Client: What is the target, and where is its site?

Consultant: It is subunit IIB of a PTS system mannose/fructose/N-acetylgalactosamine transporter from the Terrabacteria group, possibly just one domain. The site spans helices, strands and loops, mixing charged and hydrophobic side chains. All structures and binding effects discussed here are computed predictions rather than measurements.

Client: The target sequence is: MIVQVRLDERLIHGEVTTKWLSHLKATHIVVVNDAMANDKFQRNLLKMSVPTNYKCLILSVEKAIDILNDTRSEKLAIFVVVRNPQDLLTLVENVPSINEVNIANFGYLVKADVENKTMINRCLSLDEDDIRCIRLVQEKVPNNYHQVLSDTQKINIKI

The starting design, a 93-residue minibinder, is: GTEKMEKVLKVTKKTAKAQGGEVKKLFEKLYPKLKKVYEKAKADGKDYAKHKQEFIDTFYDGIDEILEKHIFDIKNPDNFNELMAAMKEVAND

Modelled complex:
Amino acid sequence: MIVQVRLDERLIHGEVTTKWLSHLKATHIVVVNDAMANDKFQRNLLKMSVPTNYKCLILSVEKAIDILNDTRSEKLAIFVVVRNPQDLLTLVENVPSINEVNIANFGYLVKADVENKTMINRCLSLDEDDIRCIRLVQEKVPNNYHQVLSDTQKINIKI
Amino acid sequence: GTEKMEKVLKVTKKTAKAQGGEVKKLFEKLYPKLKKVYEKAKADGKDYAKHKQEFIDTFYDGIDEILEKHIFDIKNPDNFNELMAAMKEVAND
Repeated sequence: MIVQVRLDERLIHGEVTTKWLSHLKATHIVVVNDAMANDKFQRNLLKMSVPTNYKCLILSVEKAIDILNDTRSEKLAIFVVVRNPQDLLTLVENVPSINEVNIANFGYLVKADVENKTMINRCLSLDEDDIRCIRLVQEKVPNNYHQVLSDTQKINIKI
Repeated sequence: GTEKMEKVLKVTKKTAKAQGGEVKKLFEKLYPKLKKVYEKAKADGKDYAKHKQEFIDTFYDGIDEILEKHIFDIKNPDNFNELMAAMKEVAND
């Protein structure tokens, strides 16, 4: 079962990710990013940052769709993390079992140099295409929210 | 040092015994690859960082194959967790 898909441009960042894994009672973390999946050195560094009691996969978008659509994945508690709104939309369009989306962080590391963005808050700075993708995600997944830390309130955002 | 690599070898062998089917075979395939790198690191005595990086890469290549192909067939999560903890000690050395 996919317990959450999180949009977070930092992918895995220290104690924040660890607290989310614990809060969600996840057994597996799946990081979905084509560039990271193809960079052996960076992929291994990222895996080493995950506590050892979680099984960590770093996959291309295509491979993640295959694994997440395998009916045997229903027996697992899978936390999915994606870097950008475009990959988030692709997962939501191709993985019908995604029932919960956390729109957490984007636009202050990736696309940091891009002008003419909408600053939603301190965690979300979105260009026009990011907004388009997130709106489509919100239409497909009614259980969506903005929650950076696992011990803070869910915020309903209308992108 | 190479003593942390030796711990990973012991736990890899133990983990293989706790698995079945294809997962067991893949761990049994991984063990001699890791042992070869360990023996090179022990014999060389120099350039530990290079041998450490080769050991890390060899380990995660094997683990990635197991997880990507057989994620649903992994038995006894405590043995797997012990293995990952042992490898983290090598990585942090």

What does leucine in place of the binder's Met87 do?

Consultant: The modelled interaction is essentially unchanged, so the start remains the working design. Neither version docks convincingly, leaving no contacts to interpret for this helix 4 position.

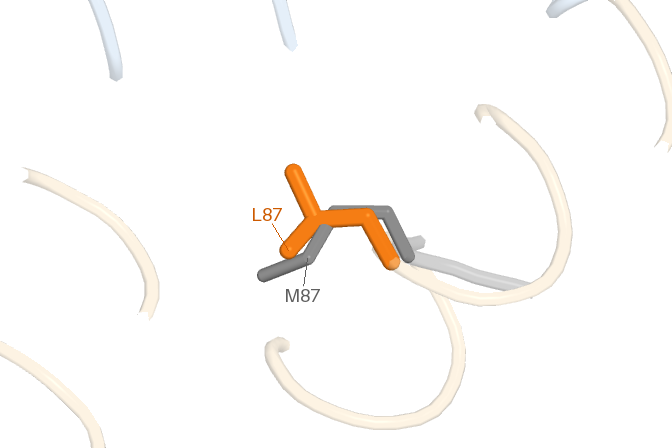
Leucine in place of Met87, with no target residue near enough to draw; close-ups show old side chains gray, new ones orange and target residues blue. Here and below, any dashes link polar atoms that lie close in one sampled model; a bond that most other predictions lack is treated as absent in the text.

Client: And lysine in place of Met84, on the same helix?

Consultant: The modelled interaction gets weaker, and methionine stays. The binder's placement is uncertain before and after, so contacts cannot explain why.

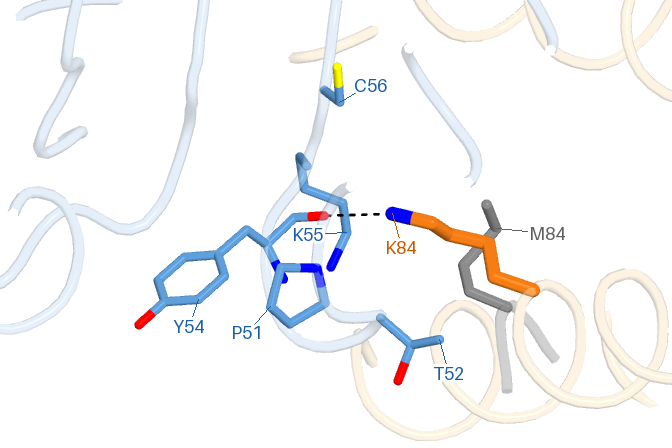
Lysine in place of Met84, with target Pro51, Thr52, Tyr54, Lys55 and Cys56.

Client: What about glycine in place of Asn81?

Consultant: The modelled interface holds about level. The glycine, also in helix 4, only grazes the target's Thr52, and the mutation is not kept.

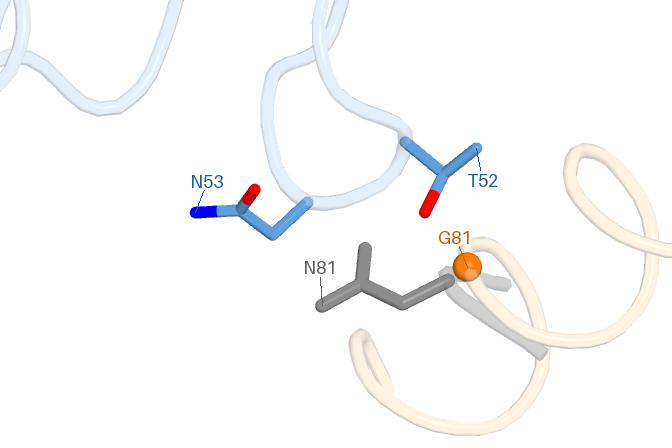
Glycine in place of Asn81, with target Thr52 and Asn53.

Client: How about valine in place of Leu67, serine in place of Glu68 and leucine in place of Phe80?

Consultant: Together they make the modelled interaction weaker and are dropped. All three shrink side chains, two in helix 3 and one in helix 4, but without reliable docking the cause is unclear.

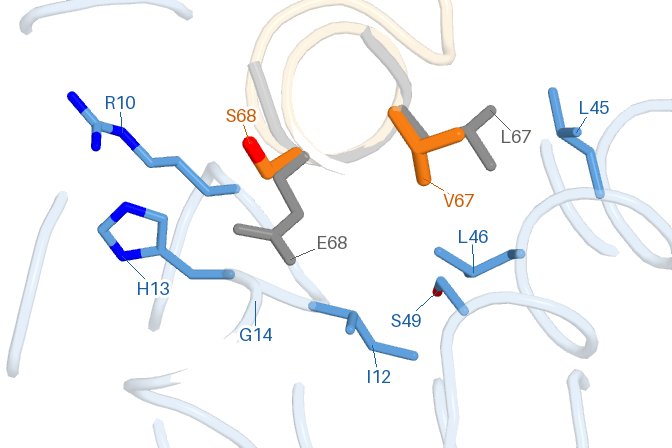
Valine and serine in place of Leu67 and Glu68, with the old binder laid onto the new pose and target residues including Arg10, Ile12, His13 and Leu45.

Client: What happens with asparagine in place of Pro77?

Consultant: The modelled interface improves, and this becomes the working design. The binder now has a credible placement, with Asn77 in helix 4 hydrogen-bonding to the target's Lys55. Proline's side chain cannot accept that bond, which plausibly explains the gain, though freeing the backbone may also contribute.

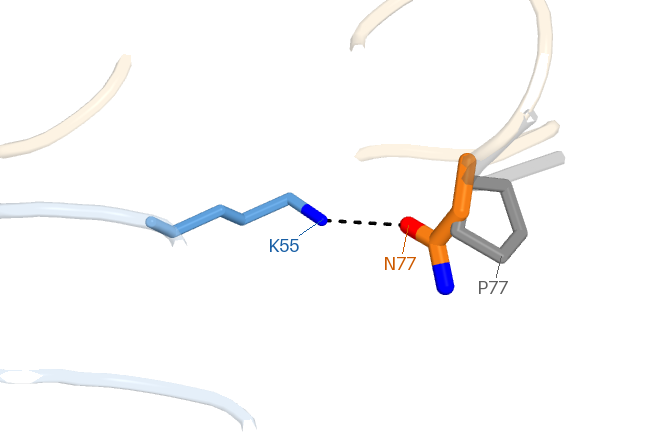
Asparagine in place of Pro77, with target Lys55.

Client: And glutamine in place of Met84?

Consultant: The modelled interaction gets stronger, so glutamine is carried forward. Methionine rests against the target's Thr52; glutamine keeps that contact and adds hydrogen bonds to the backbone of Thr52 and Tyr54. This target loop seems to suit a neutral amide, which both donates and accepts hydrogen bonds, whereas the lysine tried earlier is charged and only donates.

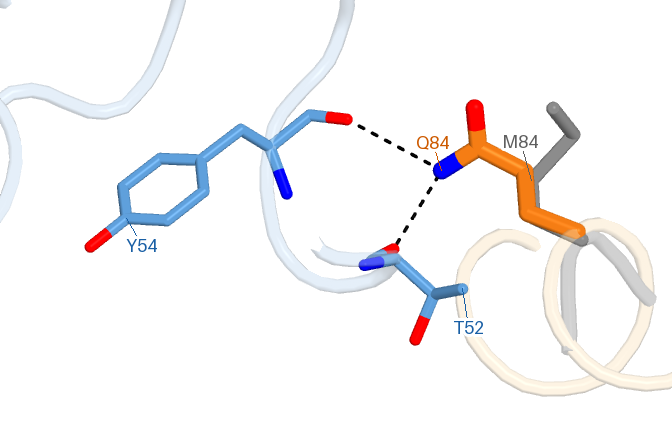
Glutamine in place of Met84, with target Thr52 and Tyr54.

Client: What does leucine in place of Glu68 do?

Consultant: The modelled interface deteriorates, and glutamate stays. This helix 3 position trades contact with the target's Leu59 for Lys63, while the binder's Leu67 loses touch with target Lys55. The more hydrophobic residue may shift the helix at its neighbour's expense.

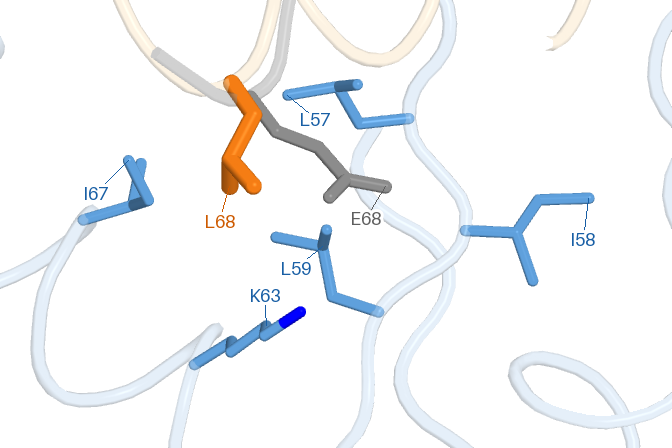
Leucine in place of Glu68, with target Leu57, Ile58, Leu59, Lys63 and Ile67.

Client: How does methionine in place of Phe80 fare?

Consultant: The modelled interaction gets much weaker, so the mutation is discarded. Phe80 lies against the target's Lys55, and with methionine the binder has no dependable placement. A rigid, flat ring probably supports lysine's hydrocarbon stem better than a flexible chain does.

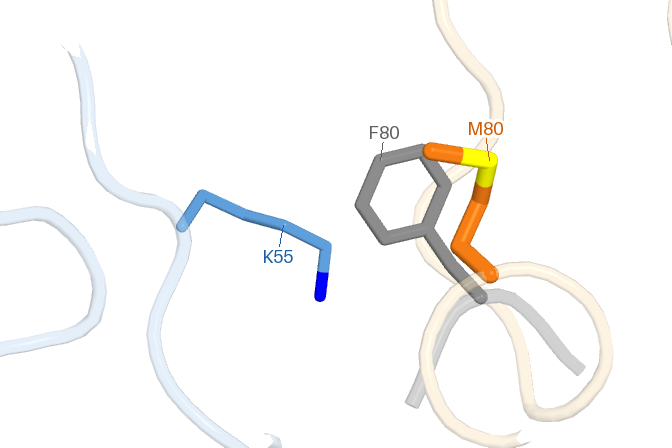
Methionine in place of Phe80, with target Lys55.

Client: And histidine in place of Phe72?

Consultant: The modelled interface deteriorates sharply, and phenylalanine is retained. From helix 3, Phe72 nestles among the target's Asp70, Arg72, Ser73 and Leu76; with histidine, docking becomes uncertain. A smaller, more polar ring apparently cannot cover that patch as well.

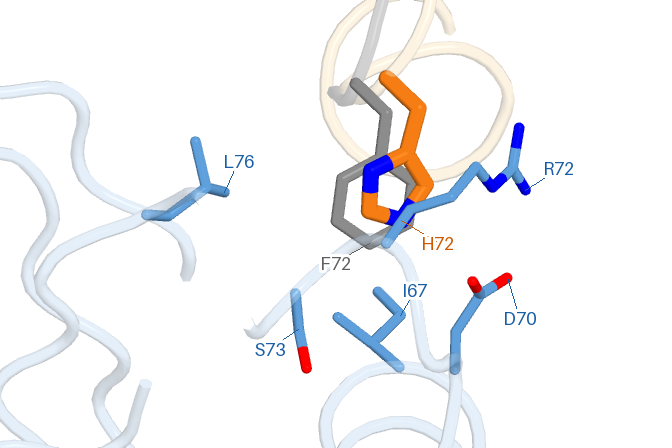
Histidine in place of Phe72, laid onto the earlier design's pose, with target Ile67, Asp70, Arg72, Ser73 and Leu76.

Client: What about a trial with aspartate in place of Lys25, threonine in place of Ile71 and lysine in place of Gln84?

Consultant: The modelled interaction gets far weaker, and none is kept. Lys25, in helix 2, has no consistent target contact, but Ile71 touches the target's His28 and Leu57, and Gln84 bonds to the Thr52 loop. The variant has no clear placement. Losing hydrophobic bulk and the amide could both matter, but their effects cannot be separated.

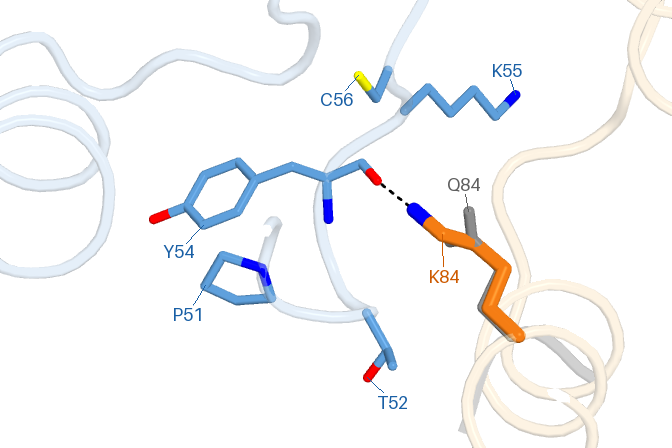
Lysine in place of Gln84, with target Pro51, Thr52, Tyr54, Lys55 and Cys56.

Client: And threonine in place of Tyr60, tyrosine in place of Asp61 and valine in place of Leu67?

Consultant: With these helix 3 mutations the modelled interface deteriorates greatly, so the working design stands. Tyr60 lies against the target's Asn44, Lys47 and Met48, Asp61 forms a salt bridge with its Lys40, and Leu67 meets its Lys55 and Leu57. Shrinking two packing residues and removing a charge may together explain why the variant no longer docks reliably.

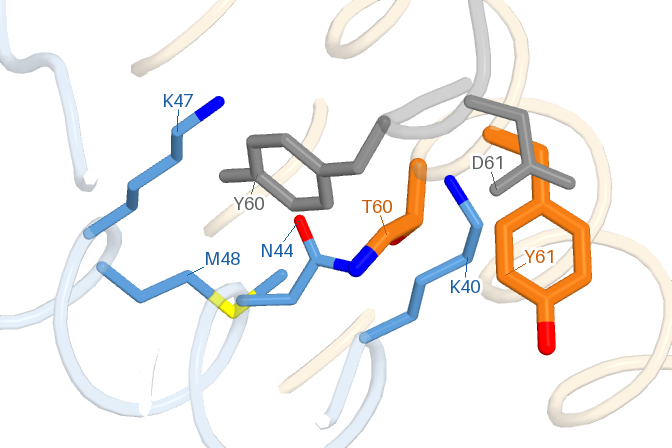
Threonine and tyrosine in place of Tyr60 and Asp61, with target Lys40, Asn44, Lys47 and Met48.

Client: What comes of glutamate in place of Phe80?

Consultant: The modelled interaction gets much weaker, and Phe80 stays. Glutamate could in principle pair with the target's Lys55, yet no trustworthy arrangement emerges. Taken with methionine, this suggests that the ring's packing matters more than an opposite charge.

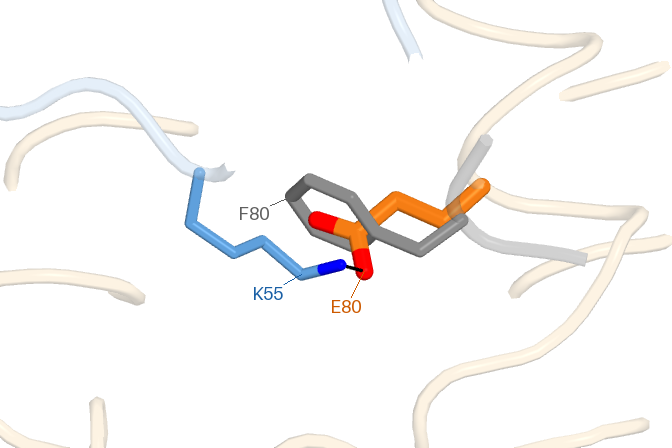
Glutamate in place of Phe80, with target Lys55.

Client: And lysine in place of Asn77?

Consultant: The modelled interface deteriorates, so asparagine remains. The hydrogen bond to the target's Lys55 gives way to a glancing contact, and the binder's Ala85 loses its contact with target Thr52. Like proline, lysine has no side-chain acceptor, and its charge may also repel Lys55.

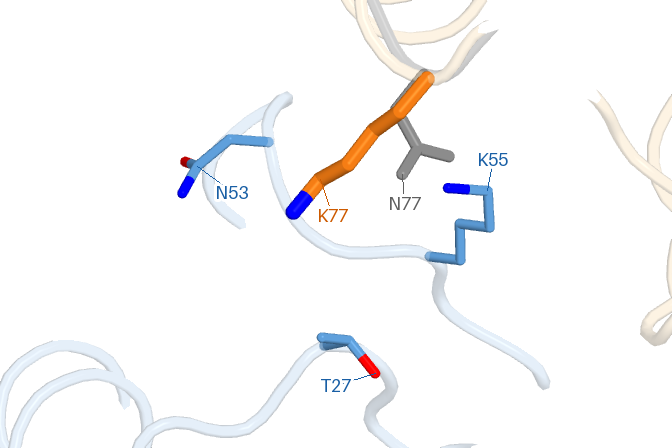
Lysine in place of Asn77, with target Thr27, Asn53 and Lys55.

Client: How about proline in place of Ile71, leucine in place of Phe80 and glutamate in place of Gln84?

Consultant: This trial makes the modelled interaction far weaker and is set aside. The old residues reach the target's His28 and Leu57, its Lys55 and its Thr52 loop, respectively; the variant cannot be placed with confidence. Proline may distort helix 3, leucine lacks the ring, and glutamate lacks the amide donor, but none can be singled out.

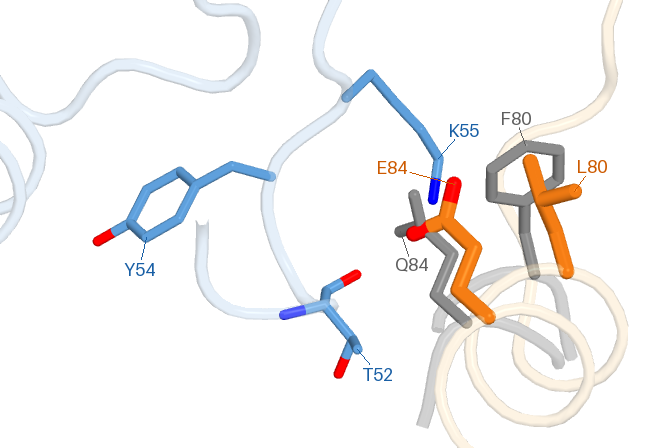
Glutamate and leucine in place of Gln84 and Phe80, with target Thr52, Tyr54 and Lys55.

Client: What does leucine in place of Ile71 do?

Consultant: The modelled interface improves, and leucine joins the working design. It keeps contact with the target's Leu57 and exchanges His28 for Leu76. Leucine is the same size as isoleucine but branches farther from the backbone, which probably fits these two hydrophobic partners better. It also tends to favor helices.

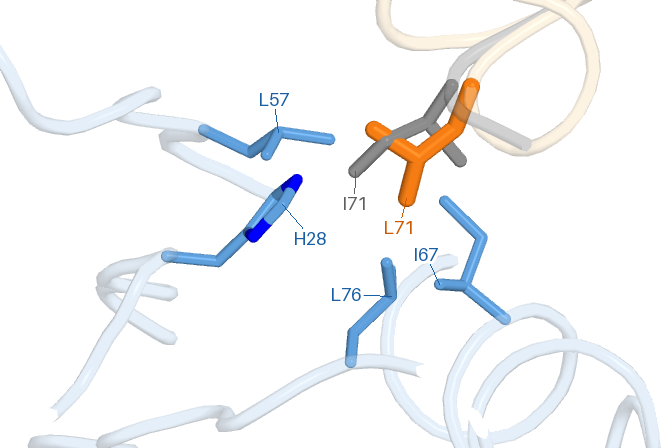
Leucine in place of Ile71, with target His28, Leu57, Ile67 and Leu76.

Client: And alanine in place of Glu3, asparagine in place of Gln19 and glycine in place of Asn76?

Consultant: The modelled interaction gets stronger, and all three are kept. Position 3 is in helix 1 and the others are in loops. None touches the target consistently before or after, so contacts do not explain the gain, and no single mutation can be credited.

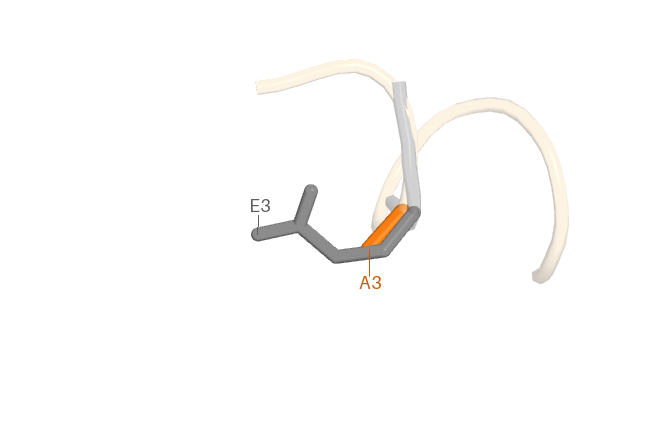
Alanine in place of Glu3, with no target residue near enough to draw.

Client: Which design comes out best overall?

Consultant: The one carrying Ala3, Asn19, Leu71, Gly76, Asn77 and Gln84. Its modelled interaction is far stronger than the starting design's, and its interface is predicted with confidence.

Its sequence is: GTAKMEKVLKVTKKTAKANGGEVKKLFEKLYPKLKKVYEKAKADGKDYAKHKQEFIDTFYDGIDEILEKHLFDIKGNDNFNELQAAMKEVAND

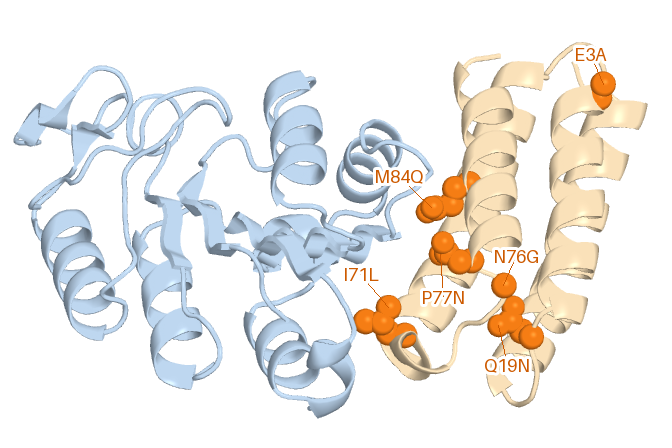
The whole final complex, with the target pale blue, the binder pale orange and side chains that differ from the start as orange spheres.

Client: So what does this target want from a binder?

Consultant: The predictions favor an interface carried by binder helices 3 and 4. On helix 4, they favor asparagine at 77 and a phenyl ring at 80, both meeting the target's Lys55, plus glutamine at 84 for the backbone of its Thr52 and Tyr54. On helix 3, they favor leucine at 71 and phenylalanine at 72 around the target's Leu76, and glutamate over leucine at 68.

The model also uses the binder's Tyr60 and Leu67 for packing, Asp61 to pair with target Lys40, and Asp64 to pair with target Arg43 and Lys47, although no trial isolates these positions.

The predictions argue against lysine at 77 or 84, histidine at 72, and methionine or glutamate at 80. Around the target's Lys55 and the adjoining loop, they favor an aromatic ring and neutral amides over added charge.